The target is a Wadjet protein JetD C-terminal domain-containing protein from Corynebacterium.

Target sequence: MPPSHRWLASKVVLYWEDLDSYGLYILDTVRKYLPHTRSVLMDIDTARDHDALAVEEPNPSRFTPARLTSGEADALDYLRSHSAGGCLRIEQERIVFDYAVERLRGV

Starting minibinder: SMEEIEKLLKRVIKEVGGEVKYIEVDGNTVRLYDSKGRVLLEARALSDEKILLSSSSTIDPELLKKIIEFLKSQ

Co-folded model of the target and the binder:
């Protein structure tokens, strides 16, 4: 049988959203159904490089994701440990364009 | 074409549900919208082999599941 899923299943899938507890929860959900999804700028290096942009996440998730890379899991731990009982958020819109382009070209 | 996009929208509504009300195609980007005009999911072709997905930061995970399962079946 020829493949019938050529749009999504035949391509490298990249996911990018706000770096916070909810965004990583959604990434986990995407990976449940698209296991080889790679995140863009949702890892510990990104969190540390942009900590000056961090704000409090309004309604943080307490969900424990099972499908994060070590870098993504470390980012979540970092963002939670630097908030007083909640989680920090780094908005994707605030990441400098040149930084984002360099990462997208590498993937 | 607009005709192909309208056919796609009808299939999406039928299989995912009426939460998706509109589809916009703008060059290499497809956006799914809800009835309030909010973007539910955006898919951007970065190359012939790579797609960048992003979703609403408030998307219902069950809706996201349905959209992903629909896209995989295409």
């Amino acid at each position: 049988m020829p493949p019938s899923h050529r749009w999504l299943a035949s391509k490298v899938v990249l996911y990018w959203e706000d770096l916070d507890s909810y965004g990583l929860y959604i990434l986990d959900t995407v990976r449940k159904y698209l296991p080889h999804t790679r995140s863009v700028l949702m890892d510990i290096d990104t969190a540390r490089d942009h900590d000056a942009l961090a704000v409090e996440e309004p309604n943080p998730s307490r969900f424990t994701p099972a499908r994060l890379t070590s870098g993504e899991a470390d980012a979540l731990d970092y963002l939670r440990s630097h908030s007083a009982g909640g989680c920090l958020r780094i908005e994707q819109e605030r990441i400098v364009f040149d930084y984002a382009v360099e990462r997208l070209r590498g993937v | 074409s607009m005709e192909e996009i309208e056919k796609l929208l009808k299939r999406v509504i039928k299989e995912v549900g009426g939460e998706v009300k509109y589809i916009e195609v703008d060059g290499n980007t497809v956006r799914l919208y809800d009835s309030k005009g909010r973007v539910l999911l955006e898919a951007r072709a970065l190359s012939d082999e790579k797609i960048l997905l992003s979703s609403s930061s408030t998307i219902d995970p069950e809706l996201l599941k349905k959209i992903i399962e629909f896209l995989k079946s295409q």

All structures and outcomes here are computed predictions, not experimental measurements.

## Design 1

The starting binder is the first working design. Its D48 hydrogen-bonds through the backbone to target K11, I51 pairs with target V12 and L14 while resting on W7 and K11, and L64 and L71 touch target I26 and L8. Would D48Y+I51R+L64Q+L71V make predicted binding worse or better?

Result: Much worse. No reliable complex emerges, possibly because arginine and glutamine put polar groups at hydrophobic contacts. The working design stays.

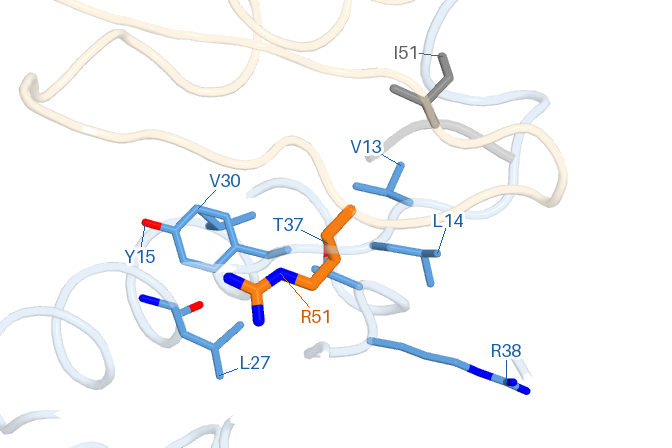
I51R laid onto the earlier pose, with the old side chain gray, the new one orange, and target residues including V13, L14 and Y15 blue. These views use one predicted model apiece and draw its polar contacts as dashes; the description keeps to bonds found in a majority of the models.

## Design 2

Binder I5 has no steady contact, S54 grazes the target, S55 hydrogen-bonds to target Y15, and I68 meets V30, Y33 and L34. Does I5F+S54T+S55F+I68L make a better predicted binder?

Result: Yes, and it becomes the working design. F5 packs against target W7, T54 bonds to the W16 backbone, F55 covers Y15, I26 and V30, and L68 trades L34 for T29. Added hydrophobic burial probably helps, though no replacement is isolated.

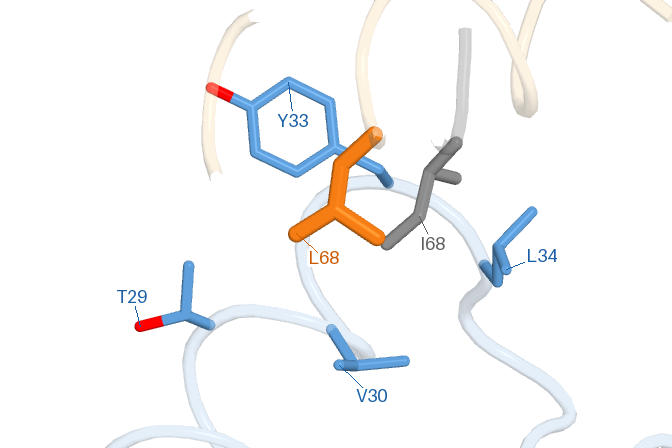
I68L beside target T29, V30, Y33 and L34.

## Design 3

Binder F55 covers target Y15, I26 and V30, while L46 brushes L14 and L104, and S56 brushes E17 and I26. Good or bad for predicted binding: L46M+F55Y+S56A?

Result: Bad, so it is dropped. Y55 keeps the packing and adds a backbone bond to target E17, but A56 has no steady contact and binder Q74 loses its backbone bonds. The tyrosine hydroxyl may be costly to bury.

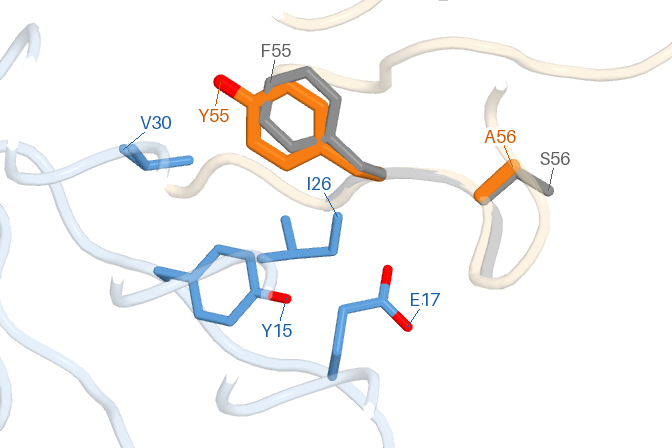
F55Y+S56A with target Y15, E17, I26 and V30.

## Design 4

Binder F5 rests on target W7, and L71 on target L8. In the model, would F5W+L71E weaken or strengthen binding?

Result: Weaken it, and neither replacement is kept. W5 reaches both target residues and E71 bonds to the target L8 backbone, but binder E4 and L8 lose W7. The larger ring may crowd its neighbours, or the charge may suit this greasy patch poorly.

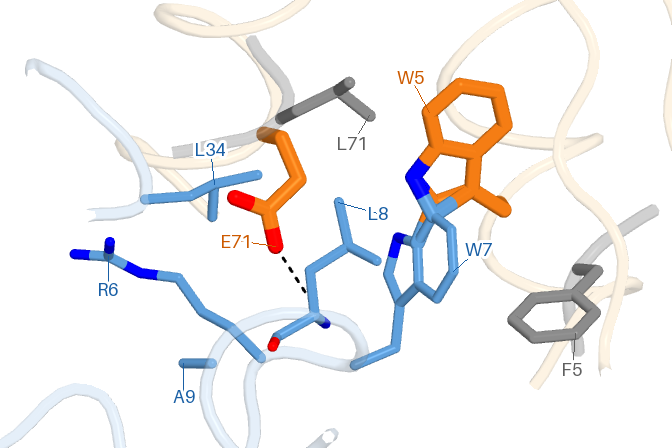
F5W+L71E around target R6, W7 and L8.

## Design 5

Binder K50 lies on target V12 and bonds to the V107 backbone. T54, I59 and Q74 make hydrogen bonds involving the backbone at target W16, Y22 and W7/L8, respectively. Is K50Q+T54V+I59L+Q74S expected to improve the binder?

Result: No, it is worse and is set aside. Q50 adds target L14, but V54 lacks the hydroxyl for the W16 bond, L59 drifts out of contact, and S74 pairs with H5 instead. The lost bonds plausibly explain the decline.

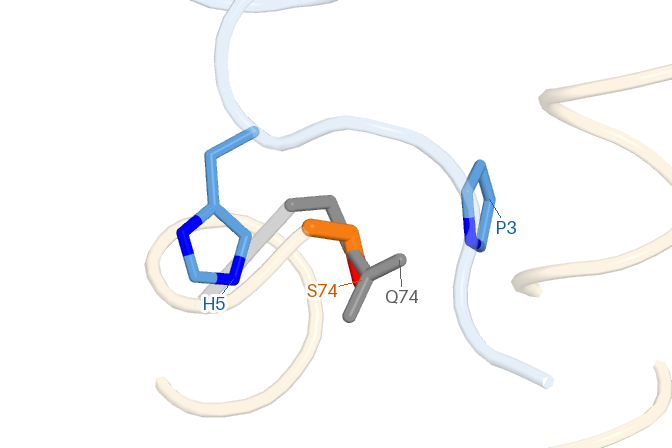
Q74S near target P3 and H5.

## Design 6

Binder E4 bonds to target W7, and L53 rests on V13 while pairing with L14 and W16. L68 meets target T29, V30 and Y33, and E69 also touches Y33. Good or bad for modelled binding: E4K+L53S+L68Y+E69M?

Result: Very bad, with no dependable pose, so the working design stands. Serine may leave a cavity at 53, and tyrosine may be too bulky at 68.

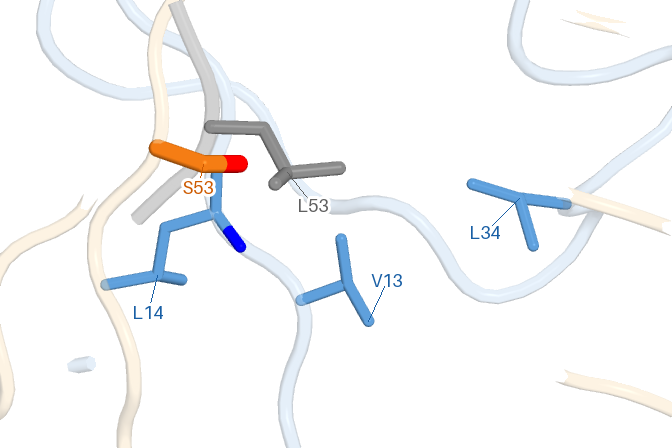
L53S with target V13, L14 and L34.

## Design 7

Binder T54 bonds to target W16, F55 and L68 press on the target helix around V30, and T58 skims Y22. Would T54S+F55S+T58N+L68I be predicted to bind worse or better?

Result: Worse, and it is discarded. Positions 54, 55 and 68 revert to their starting residues. S54 keeps the W16 bond, I68 trades T29 for L34, and N58 has no steady partner. S55 bonds to target Y15 but gives up the hydrophobic packing, a likely cost.

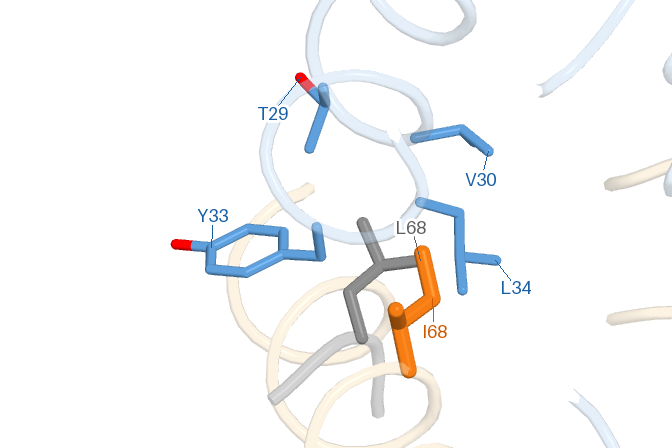
L68I against target T29, V30, Y33 and L34.

## Design 8

Binder F5 touches target W7, D48 bonds to K11, K50 meets V12 and V107, and F55 spans Y15, I26 and V30. Does F5L+D48E+K50P+F55V raise predicted affinity?

Result: No, it is about the same, so the working design stays. L5 holds target W7, V55 holds Y15 and I26, and P50 meets V12 and L14, although backbone bonds at 48 and 49 disappear. Smaller hydrophobic residues seem workable at 5 and 55 in this combination.

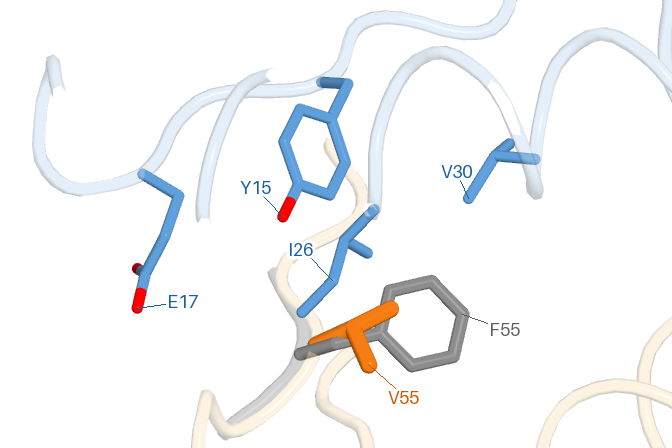
F55V with target Y15, E17, I26 and V30.

## Design 9

Binder E4 and F5 both contact target W7, E49 pairs with V12, and L52 lies across L14 and Y15. Good or bad for computed binding: E4I+F5E+E49A+L52H?

Result: Very bad, and it is not kept. The model finds no trustworthy arrangement, perhaps because hydrophobic contacts at both 5 and 52 turn polar.

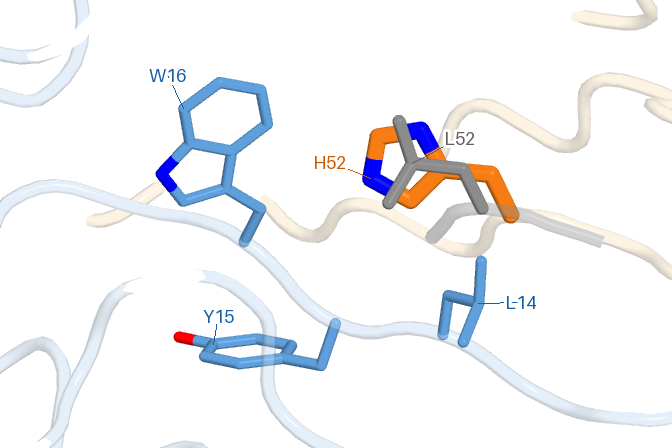
L52H beside target L14, Y15 and W16.

## Design 10

Binder I51 packs against target W7 and K11 from the paired strand, and E69 leans on Y33. Would I51N+E69K lower or raise predicted affinity?

Result: Lower it sharply, leaving the working design unchanged. K69 still touches target Y33. N51 keeps the backbone pairing but loses its side-chain packing, suggesting that pairing alone is not enough here.

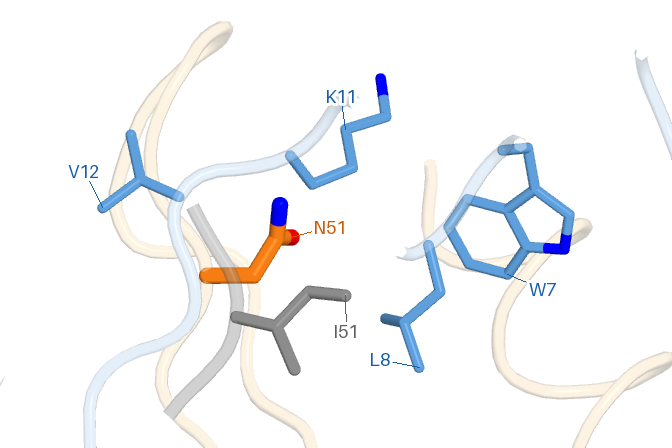
I51N among target W7, L8, K11 and V12.

## Design 11

Binder E69 touches target Y33, and S73 only grazes H5. Does E69K+S73D give a better binder in the model?

Result: Yes, and it is the new working design. K69 stays on target Y33, D73 brushes R6, and F55 gains a backbone bond to E17. Attraction between aspartate and arginine may help, but the contacts explain little. With E69K tolerated here, I51N looks like the cause of the previous drop.

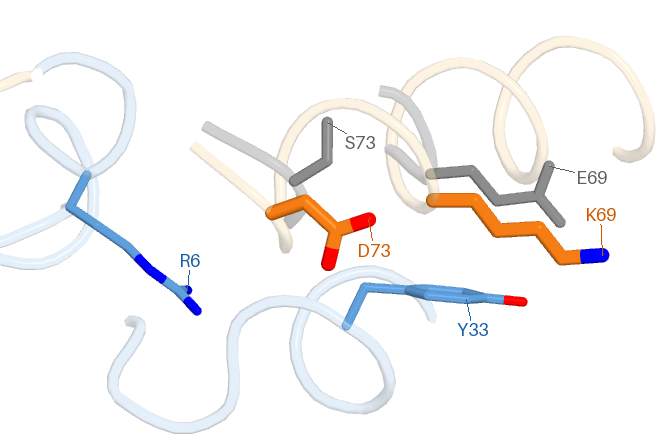
E69K+S73D with target R6 and Y33.

## Design 12

Binder E4 bonds to target W7, L53 sits on V13 within the strand pairing, and L64 touches T29. Good or bad for expected binding: E4D+L53I+L64E?

Result: Very bad, so all are dropped. No credible pose remains. The chemistry at 4 and 53 changes little, making the new charge at 64 a suspect, though altered shape could matter too.

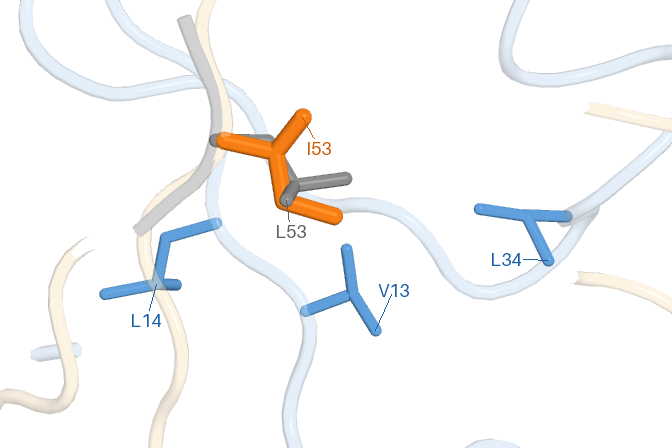
L53I near target V13, L14 and L34.

## Design 13

Binder K50 rests on target V12, P61 barely reaches Y25, and L64 touches T29. Would K50V+P61I+L64V make modelled binding worse or better?

Result: Better, and the working design takes them all. V50 covers target V12 and L14. I61 packs against Y25, I26 and T29 and makes a backbone bond to Y22, while V64 makes only light contact. Broader hydrophobic coverage of both the target's strand and its helix is the likely benefit.

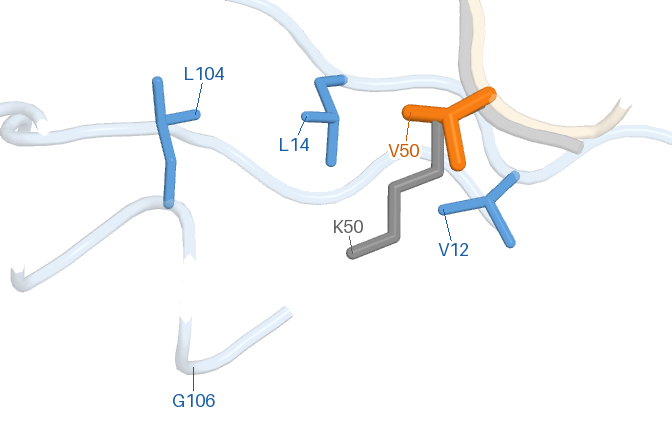
K50V with target V12, L14, L104 and G106.

## Design 14

Binder L46 skims target L14, and V64 skims I26 and T29. Is L46V+V64Q predicted to make a better binder?

Result: No, a far worse one, which is discarded. V46 loses touch and Q64 still only grazes the target, yet binder L53 loses its W16 pairing and I61 loses Y22 and I26. These lightly contacting positions may support the residues that form the interface.

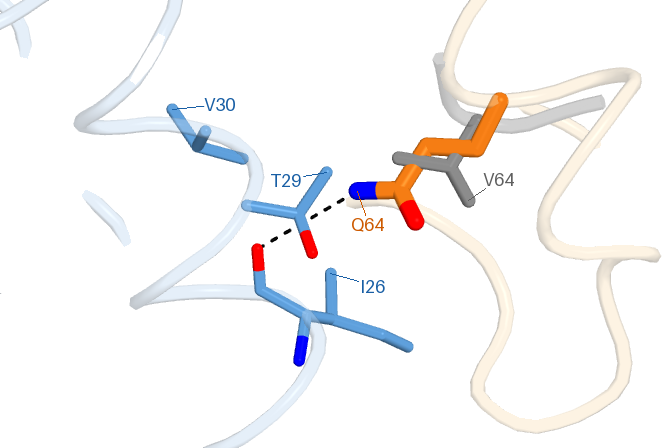
V64Q beside target I26, T29 and V30.

## Design 15

Binder F5 and L71 rest on target W7 and L8, E49 pairs with V12, and L68 meets T29, V30 and Y33. Good or bad for predicted binding: F5Q+E49D+L68H+L71E?

Result: Very bad, and the working design holds. The complex cannot be placed with confidence, probably because several hydrophobic contacts become polar at once.

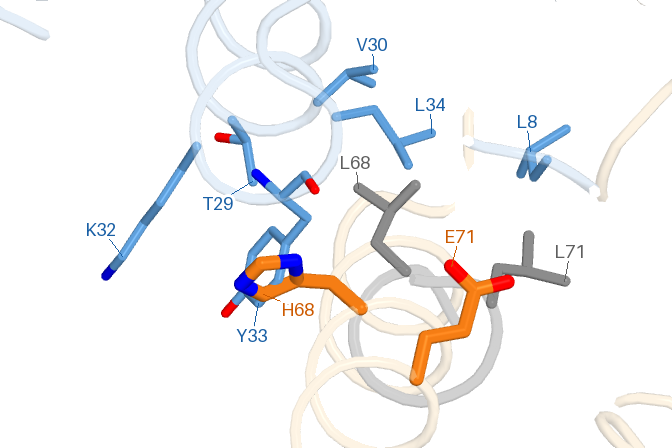
L68H+L71E laid onto the earlier pose, with target L8, V30, Y33 and L34.

## Design 16

Binder K72 lies against target Y33, and the terminal Q74 pairs with the W7 backbone. Would K72R+Q74N weaken or strengthen computed binding?

Result: Strengthen it, so this becomes the working design. R72 keeps target Y33, N74 pairs with both R6 and W7, and binder I51 gains target L8. A better-seated tail may be responsible, or arginine's flat end may suit the tyrosine ring.

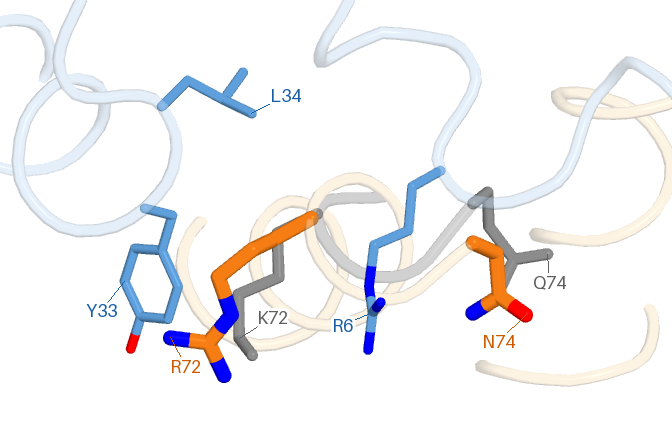
K72R+Q74N with target R6, Y33 and L34.

## Design 17

Binder E49 pairs with target V12, and F55 covers Y15, I26 and V30, with a backbone bond to Y15. Does E49L+F55R improve predicted binding?

Result: No, it is far worse and is not kept. The binder shifts, L49 loses its pairing, R55 merely brushes target E17, and contacts at 48, 50 and 51 are lost. Arginine probably cannot settle into the hydrophobic site that phenylalanine fills.

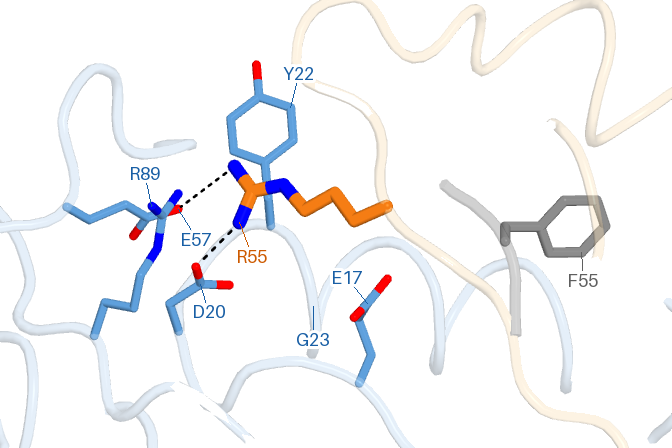
F55R with the old binder laid onto the new pose, near target E17, D20 and Y22.

## Design 18

Binder E49 pairs with target V12, while L68 nestles among T29, V30, Y33 and L34. Good or bad for modelled binding: E49D+L68H?

Result: Very bad, so the working design stays. D49 keeps its pairing, but H68 loses target T29, and binder residues 52 to 54 lose contacts with Y15 and W16. A polar ring in a hydrophobic hollow is the likelier cause, though it is not tested alone.

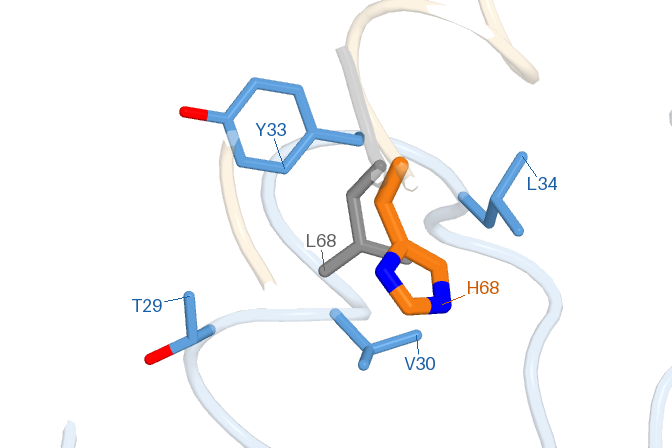
L68H among target T29, V30, Y33 and L34.

## What the predictions favor

The best overall is design 16, which accumulates the replacements of designs 2, 11, 13 and 16. Its modelled interface is confident, and it is predicted to bind far better than the start.

Final sequence: SMEEFEKLLKRVIKEVGGEVKYIEVDGNTVRLYDSKGRVLLEARALSDEVILLTFSSTIDIELVKKILKFLRDN

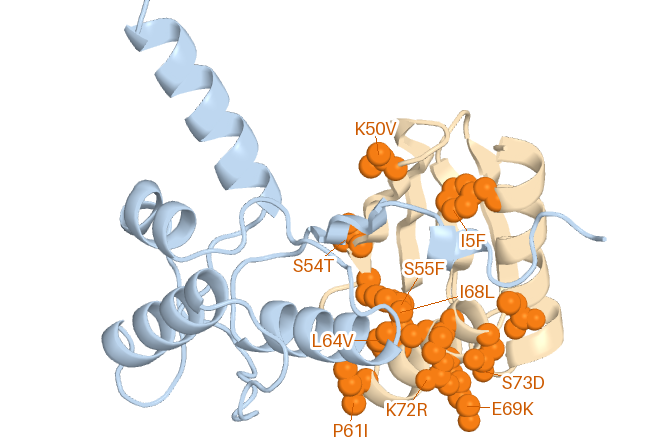
The final complex, with the target pale blue, the binder pale orange, and side chains that differ from the start as orange spheres.

The predictions favor a binder strand that pairs with target V12, L14 and W16 through positions 49, 51 and 53. It carries hydrophobic side chains at 50 to 53, with isoleucine at 51 the best supported, and a hydroxyl at 54 for the W16 backbone. Position 55 suits a nonpolar residue such as phenylalanine against target Y15, I26 and V30.

Along the target helix from Y25 to L34, the favored binder has isoleucine at 61, a nonpolar residue at 64 and leucine at 68, with long basic side chains at 69 and 72 beside Y33. Target W7 and L8 take hydrophobic partners at binder 5, 8 and 71, helped by a hydrogen bond from E4 and backbone pairing from the tail.

The changes to avoid are polar or charged replacements at 51 to 53, 55, 64 and 68, and probably at 5 and 71. Because replacements come in groups, these patterns are firmer than the verdict on any single residue.